Nanobody design review: a DUF1840 domain-containing protein from Burkholderiaceae

Target sequence: MIHQFQTKNAAPVIMLDDLTHRIFNAIGRPFENQGIFLPEQIPGYIERLQAAINAEQNSATSSSASDDDDQSAGLSPLGRRAYPFLELLRRAQESQEPVIWGT

Starting nanobody (VHH) sequence: EVQLVESGGGLVQPGGSLRLSCAASGFTVRSVAMGWFRQAPGQEREFVALIQAVRGYTDYEDSAKGRFTISRDNAKNTVYLQMNSLKPEDTGVYFCAAYGSGYNPLDKKEYWGQGTQVTVSS

Computed backbone of the complex, before any changes:
Amino acid sequence: MIHQFQTKNAAPVIMLDDLTHRIFNAIGRPFENQGIFLPEQIPGYIERLQAAINAEQNSATSSSASDDDDQSAGLSPLGRRAYPFLELLRRAQESQEPVIWGT
Amino acid sequence: EVQLVESGGGLVQPGGSLRLSCAASGFTVRSVAMGWFRQAPGQEREFVALIQAVRGYTDYEDSAKGRFTISRDNAKNTVYLQMNSLKPEDTGVYFCAAYGSGYNPLDKKEYWGQGTQVTVSS
């Protein structure tokens, strides 16, 4: 099962059900098949998601370097899979727009 | 008008390979998230692989990991699914999907192709 997350003026981000549940657990939000992140909530979600990604990476002892040039290089599995969603949240924060899904 | 046209399906033996193509028109494949789904007779459509807009981050259903690769050729405006080590349970009609924003009331949230048949049988 997949979920489509949207904000104004950005391409939708598609996430698998397992990743979606991991992200919502990390940000402290119960997942429902339909919902909205209000603009005022988004900065806190960004901070919590980033903290969860950092915590996973710090507990890993992997020395692997990525050959990618993007900002996800060297991230944990959560960080790599969640990066498009983190970008969506940052764009919504910059634009002061909500993020919606399940519509 | 948005169109998605799948091709490259066929009959292969177990262990074989196929490359599916999804030629897009009416939009740029880099600008949206796209995916591959499959449907066996009498079953619901099942997610297989996705590629995100712009940066092209990919994700896969567990059974496809390590065997299938989604990729994109922006110059040909085409998305591919390379399928290796095919198994009989991979049999089905494979559909390409593109995801619109839904903010424009004239734009759909999902666009689908007609599908291409993949049959894995000895």

The site on this DUF1840 protein combines strands bearing Ile2, Gln4, Ile14 and Leu16, a loop from Asn9 to Pro12, and a helix presenting Arg81, Tyr83, Pro84 and Glu87. The nanobody starts with CDR2 spanning helix and strand, and with CDR1, CDR3 and two framework phenylalanines against the strands. Numbering is sequential along each chain and follows no antibody scheme. All structures and binding effects are computed, and none has been tested experimentally.

Each trial mutates the parent, meaning the best nanobody so far, and only improvements are carried forward.

1. Aspartate goes in place of Tyr99, tyrosine in place of Ser101 and threonine in place of Tyr103, all in CDR3. Tyr99 lies against target Ile2, Gln4 and Ile14, Ser101 grazes target Gln6 and Pro12, and Tyr103 meets target Lys8. The predicted consequence is that binding worsens greatly. No reliable binding position emerges. A charge between two isoleucines is a plausible cause, though it is not tested alone.

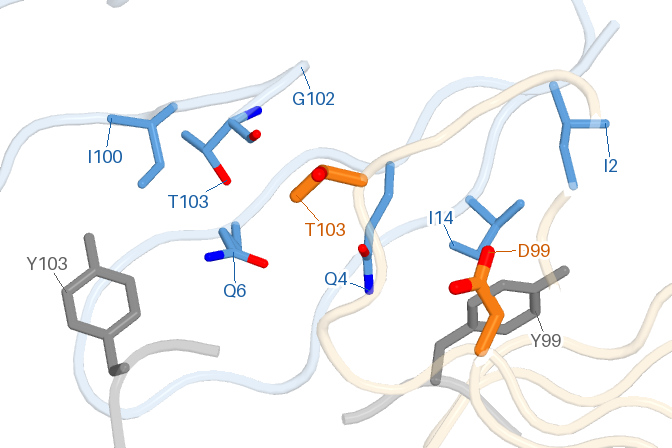
Aspartate in place of Tyr99 and threonine in place of Tyr103, with old side chains gray, new ones orange, and target residues, including Ile2, Gln4 and Ile14, blue. Here and below, any dashes link polar atoms that lie close in one sampled model; the description keeps to bonds found in a majority of the models.

2. Tyrosine goes in place of Asp59, a CDR2 residue that contacts target Leu16 and forms a salt bridge with target Arg81. The modelled effect on binding is strongly negative. The variant cannot be placed with confidence, suggesting that the charge pair matters or that the ring does not fit.

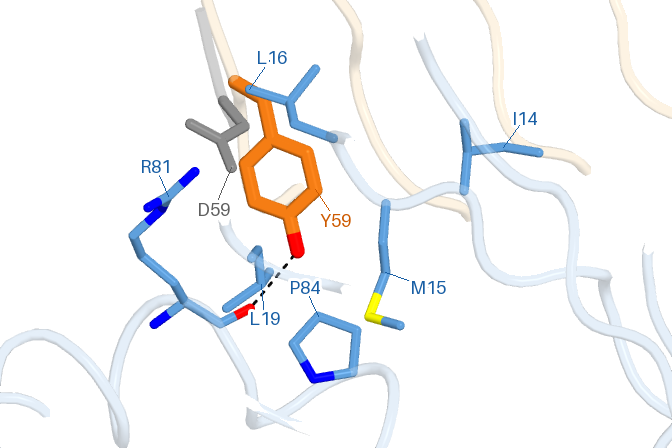
Tyrosine in place of Asp59, with target Leu16, Leu19 and Arg81.

3. Leucine goes in place of CDR2 Ala53, which just reaches target Ala11. This variant is expected to lose much of its affinity. It has no dependable pose, perhaps because there is little room beside the target loop.

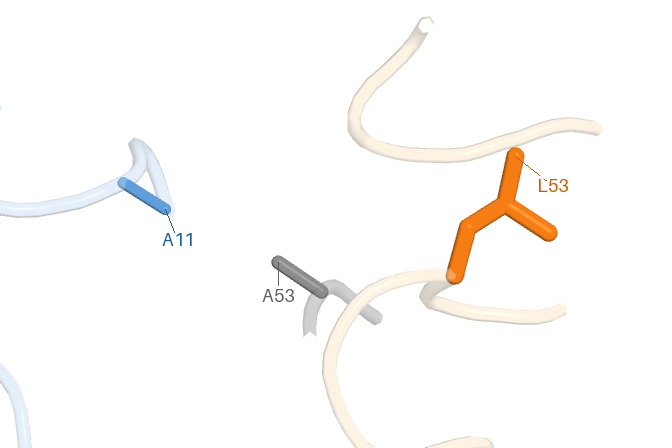
Leucine in place of Ala53, with target Ala11.

4. Asparagine goes in place of Tyr99, isoleucine in place of Ser101 and serine in place of Tyr103. The original residues respectively cover the target's strand isoleucines, brush its Gln6 and Pro12, and contact its Lys8. The combination sharply weakens predicted affinity. The complex is again uncertain. Asparagine is uncharged, so losing the ring at 99 may be harmful in itself, although the other mutations could contribute.

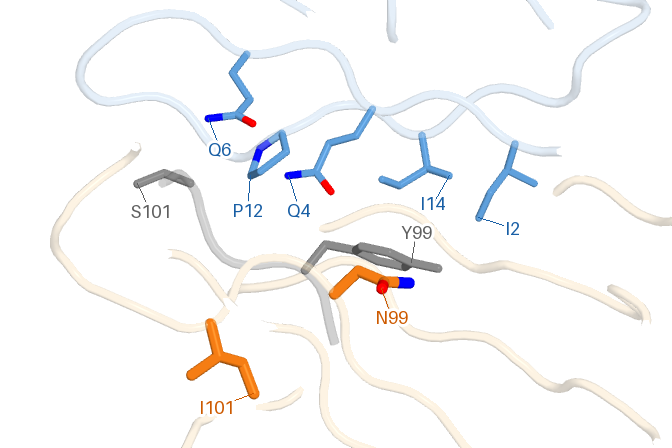
Asparagine in place of Tyr99 and isoleucine in place of Ser101, with target Ile2, Gln4, Pro12 and Ile14.

5. Tyrosine goes in place of CDR2 Leu50, phenylalanine in place of Ala53 and threonine in place of Tyr99. Leu50 and Tyr99 share target Ile14, while Ala53 skims target Ala11. As a result, modelled binding worsens greatly. No convincing arrangement is found, and both crowding in CDR2 and lost aromatic packing could be responsible.

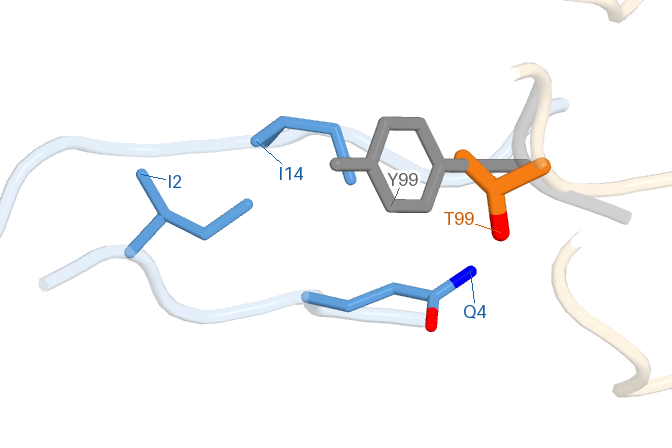
Threonine in place of Tyr99, with the variant overlaid on the parent's pose beside target Ile2, Gln4 and Ile14.

6. Glutamate goes in place of CDR3 Lys109, which lightly contacts target Gln4, Gln6 and Thr103. The predicted effect on binding is neutral. Glu109 makes a hydrogen bond to target Thr103, which may be worth little more than the bonds to water it replaces.

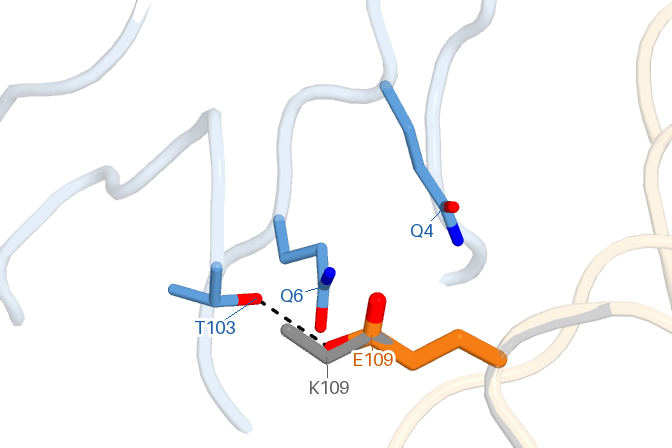
Glutamate in place of Lys109, with target Gln4, Gln6 and Thr103.

7. Tryptophan goes in place of Tyr99, over target Ile2, Gln4 and Ile14. The variant is expected to keep roughly the parent's affinity. Trp99 covers the same residues, so either large aromatic appears to suit this patch.

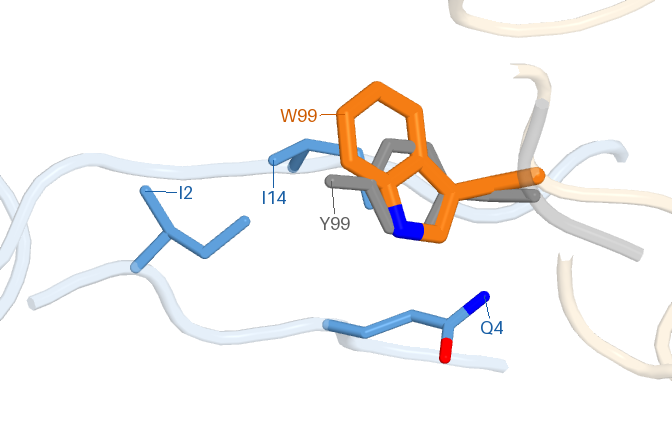
Tryptophan in place of Tyr99, with target Ile2, Gln4 and Ile14.

8. Methionine goes in place of CDR2 Gln52 and aspartate in place of Ser101. Gln52 hydrogen-bonds to the backbone of target Ile14 and touches target Pro84, while Ser101 grazes target Gln6 and Pro12. The pair weakens computed affinity. Met52 contacts target Val13, Ile14 and Pro84, Asp101 meets target Pro12, and binder Lys109 bonds to the backbone of target Thr103. These gains may not repay the loss of glutamine's hydrogen bond.

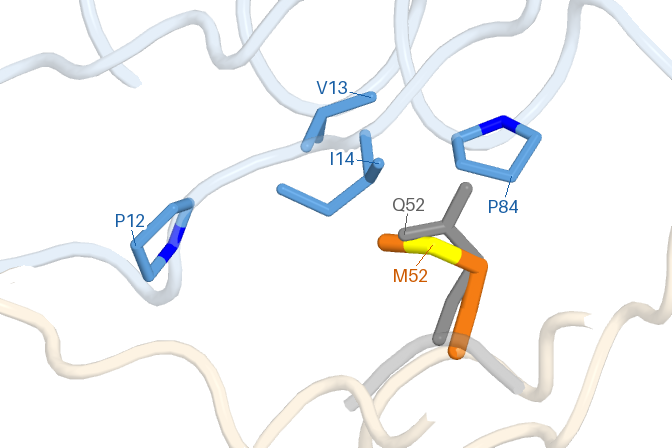
Methionine in place of Gln52, with target Pro12, Val13, Ile14 and Pro84.

9. Phenylalanine goes in place of CDR2 Tyr57, which rests on target Tyr83 and Pro84. The predicted consequence is that binding improves, and this variant becomes the parent. Phe57 keeps both contacts, and binder Lys109 gains a hydrogen bond to the backbone of target Thr103. This largely nonpolar helix surface probably favors a ring with no hydroxyl to strip of water.

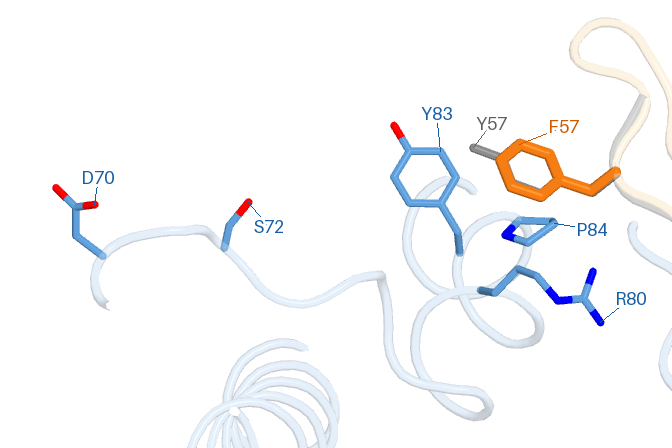
Phenylalanine in place of Tyr57, with target Arg80, Tyr83 and Pro84.

10. Methionine goes in place of CDR2 Arg55 and leucine in place of Tyr103. Arg55 contacts target Tyr83 and forms a salt bridge with target Glu87, while Tyr103 now lies against target Thr7, Lys8 and Ile100. The modelled effect on binding is neutral. Met55 retains target Tyr83, Leu103 scarcely reaches target Asn9, and the backbone of binder Lys109 bonds to target Gln4. The salt bridge and the ring thus seem dispensable.

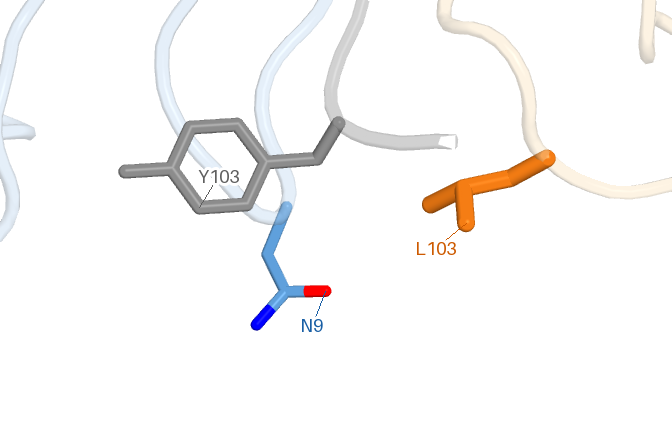
Leucine in place of Tyr103 near target Asn9, with the parent overlaid on the new pose.

11. Phenylalanine goes in place of Tyr99 and aspartate in place of CDR3 Gly102. The tyrosine covers target Ile2, Gln4 and Ile14, and the glycine skims target Gln6 and Pro12. This variant is expected to lose affinity. Phe99 keeps only the isoleucines, Asp102 hydrogen-bonds to target Gln6 and Thr103, and binder Ser101 settles against target Gln6 and Pro12. Losing the target Gln4 contact or glycine's flexibility may outweigh these additions.

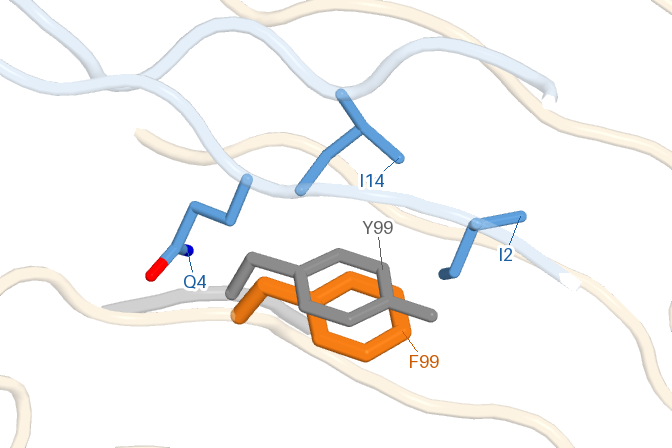
Phenylalanine in place of Tyr99, with target Ile2, Gln4 and Ile14.

12. Tryptophan goes in place of Tyr99, on the same strand patch, and lysine in place of CDR3 Asp107, which has no persistent target contact. The pair improves predicted affinity, and both are carried forward. Trp99 keeps tyrosine's partners, and Lys107 finds no steady one. Binder Tyr103 leaves target Thr7 and bonds to the backbone of target Asn9, while the backbone of binder Lys109 bonds to target Gln4. Since tryptophan alone is neutral in trial 7, the charge reversal may help indirectly, perhaps by reshaping CDR3.

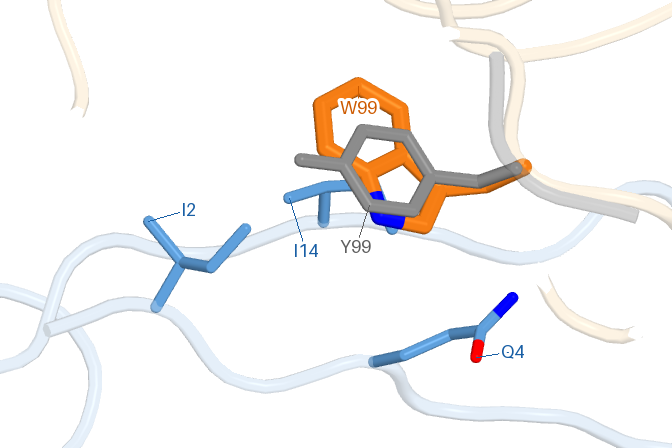
Tryptophan in place of Tyr99, beside target Ile2, Gln4 and Ile14.

13. Arginine goes in place of CDR3 Gly100, whose backbone hydrogen-bonds to target Gln4. The computed result is that binding worsens. Arg100 only brushes target Gln4 and Pro12, and the backbone bond disappears along with the hydrogen bonds of binder Tyr103 and Lys109. Glycine probably permits a close approach that arginine prevents.

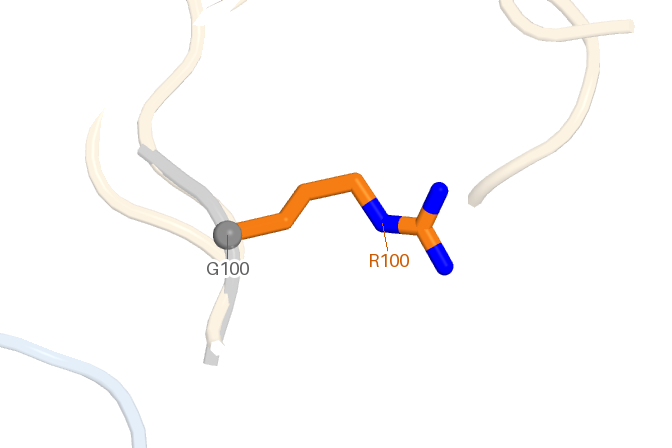
Arginine in place of Gly100, with no target residue near enough to draw.

14. Tyrosine goes in place of Trp99, which covers target Ile2, Gln4 and Ile14, and serine in place of Tyr103, which touches and hydrogen-bonds to target Asn9. The predicted effect on binding is neutral. Tyr99 keeps the strand contacts, while Ser103 has no stable partner. This again suggests that tyrosine and tryptophan are interchangeable at 99 and that 103 needs no ring.

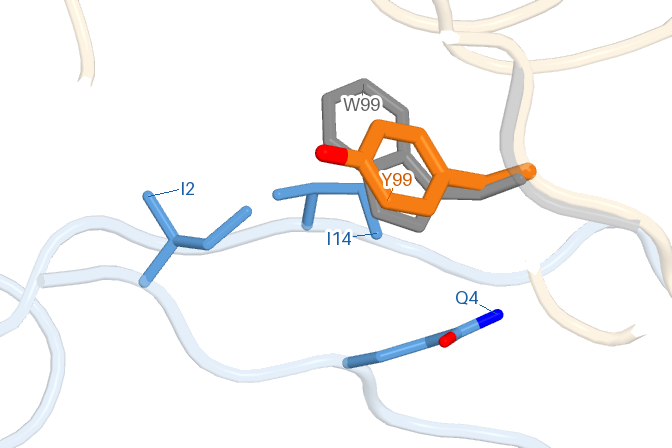
Tyrosine in place of Trp99, with target Ile2, Gln4 and Ile14.

15. Proline goes in place of both CDR1 Thr28 and CDR3 Lys108, and valine in place of Ser101. Of these, only Ser101 has a steady contact, with target Pro12. The variant is expected to lose affinity. Val101 gives up that contact, Pro28 makes none, and Pro108 grazes target Gln4, Gln6 and Thr103. Binder Tyr103 and Lys109 lose their hydrogen bonds, which points to a distorted CDR3.

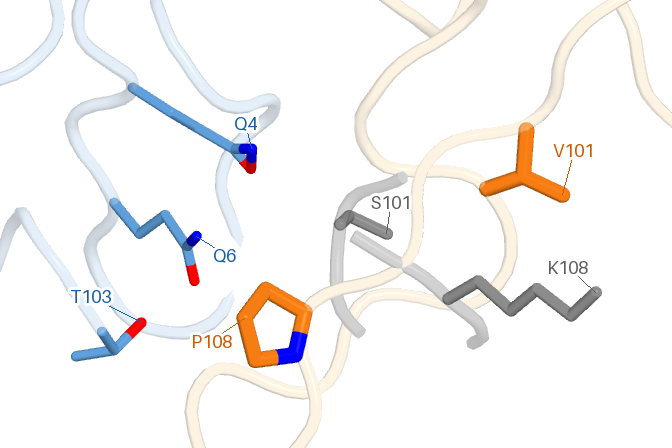
Valine in place of Ser101 and proline in place of Lys108, with target Gln4, Gln6 and Thr103 and the parent overlaid on the new pose.

16. Glycine goes in place of Arg55, the partner of target Tyr83 and Glu87, and isoleucine in place of Ser101, which rests on target Pro12. In consequence, modelled binding worsens. Neither new residue holds a contact, and the hydrogen bonds of binder Tyr103 and Lys109 vanish again. Trial 10 tolerates losing the salt bridge, so lost packing at 55 or bulk at 101 is the likelier cause.

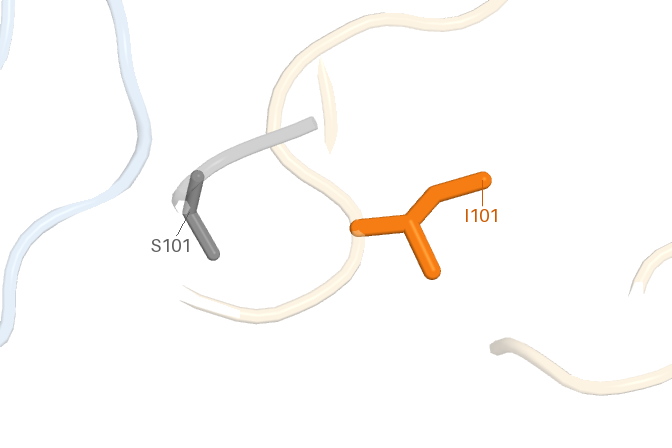
Isoleucine in place of Ser101, with the parent overlaid on the new pose and no target residue close enough to show.

17. Leucine goes in place of CDR1 Ser31, which just reaches target Ala11, and threonine in place of Trp99, over target Ile2, Gln4 and Ile14. The predicted effect on binding is strongly negative. No reliable pose remains, as with every variant lacking an aromatic at 99, although Leu31 may share the blame.

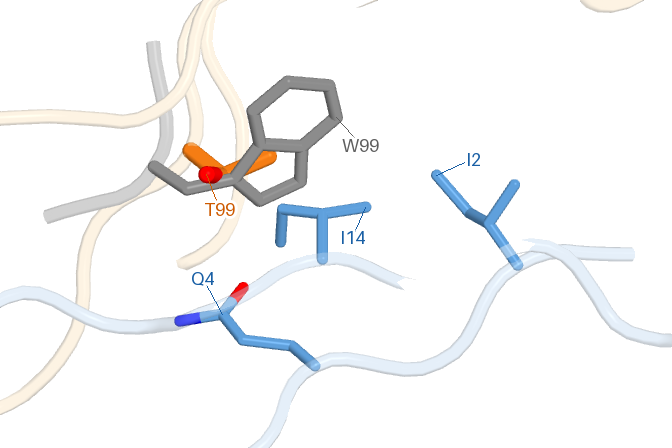
Threonine in place of Trp99, with target Ile2, Gln4 and Ile14.

18. Proline goes in place of both Thr28 and Ala33 in CDR1, and arginine in place of Tyr103. Thr28 has no steady partner, Ala33 touches target Ile14, and Tyr103 bonds to target Asn9. The combination improves predicted affinity and becomes the parent. Pro33 contacts target Pro12 as well as Ile14, Arg103 only skims target Asn9 and Ala10, and Pro28 has no lasting contact. Broader nonpolar packing or a stiffer CDR1 could explain the gain, but no mutation is isolated.

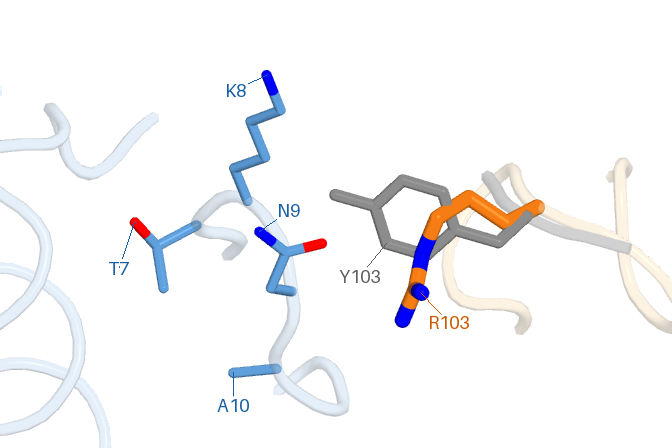
Arginine in place of Tyr103, with target Thr7, Lys8, Asn9 and Ala10.

The best design overall comes from trial 18 and carries Pro28, Pro33, Phe57, Trp99, Arg103 and Lys107. It is predicted to bind far better than the starting nanobody, with a confidently modelled interface.

Final sequence: EVQLVESGGGLVQPGGSLRLSCAASGFPVRSVPMGWFRQAPGQEREFVALIQAVRGFTDYEDSAKGRFTISRDNAKNTVYLQMNSLKPEDTGVYFCAAWGSGRNPLKKKEYWGQGTQVTVSS

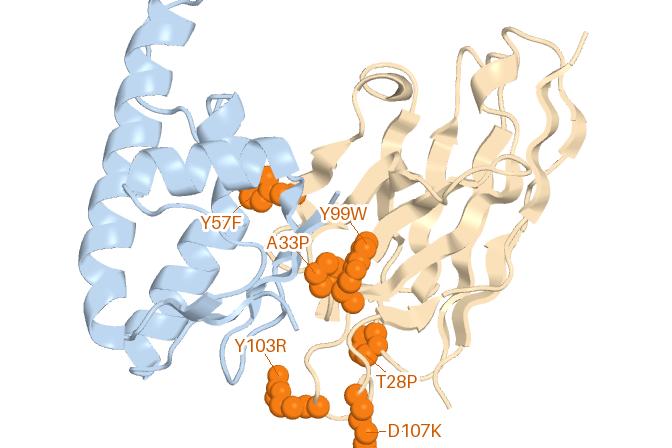
The final complex, with the target pale blue, the binder pale orange and side chains that differ from the start as orange spheres.

The predictions favor a binder that covers the target's nonpolar strand and helix surfaces while keeping a few polar anchors. On the strands, that means tyrosine or tryptophan at binder position 99 over target Ile2, Gln4 and Ile14, alongside nonpolar binder residues Pro33, Phe47 and Leu50. On the helix, they favor phenylalanine at 57, which joins binder Val54 against target Tyr83 and Pro84, and aspartate at 59 opposite target Arg81. The favored designs also keep hydrogen bonds from binder Gln52 to the backbone of target Ile14, and from the binder backbone at 100 and 109 to target Gln4.

Binder positions 55, 103 and 109 accept some change in side chain. The predictions argue against bulk at 53 or 100 and against trading Asp59 for a ring. Less certainly, because the evidence comes from combined mutations, they also disfavor small polar residues at 99 and replacements for binder Gln52, Ser101 or Gly102. Extra contacts appear to be worth little when they cost an existing anchor.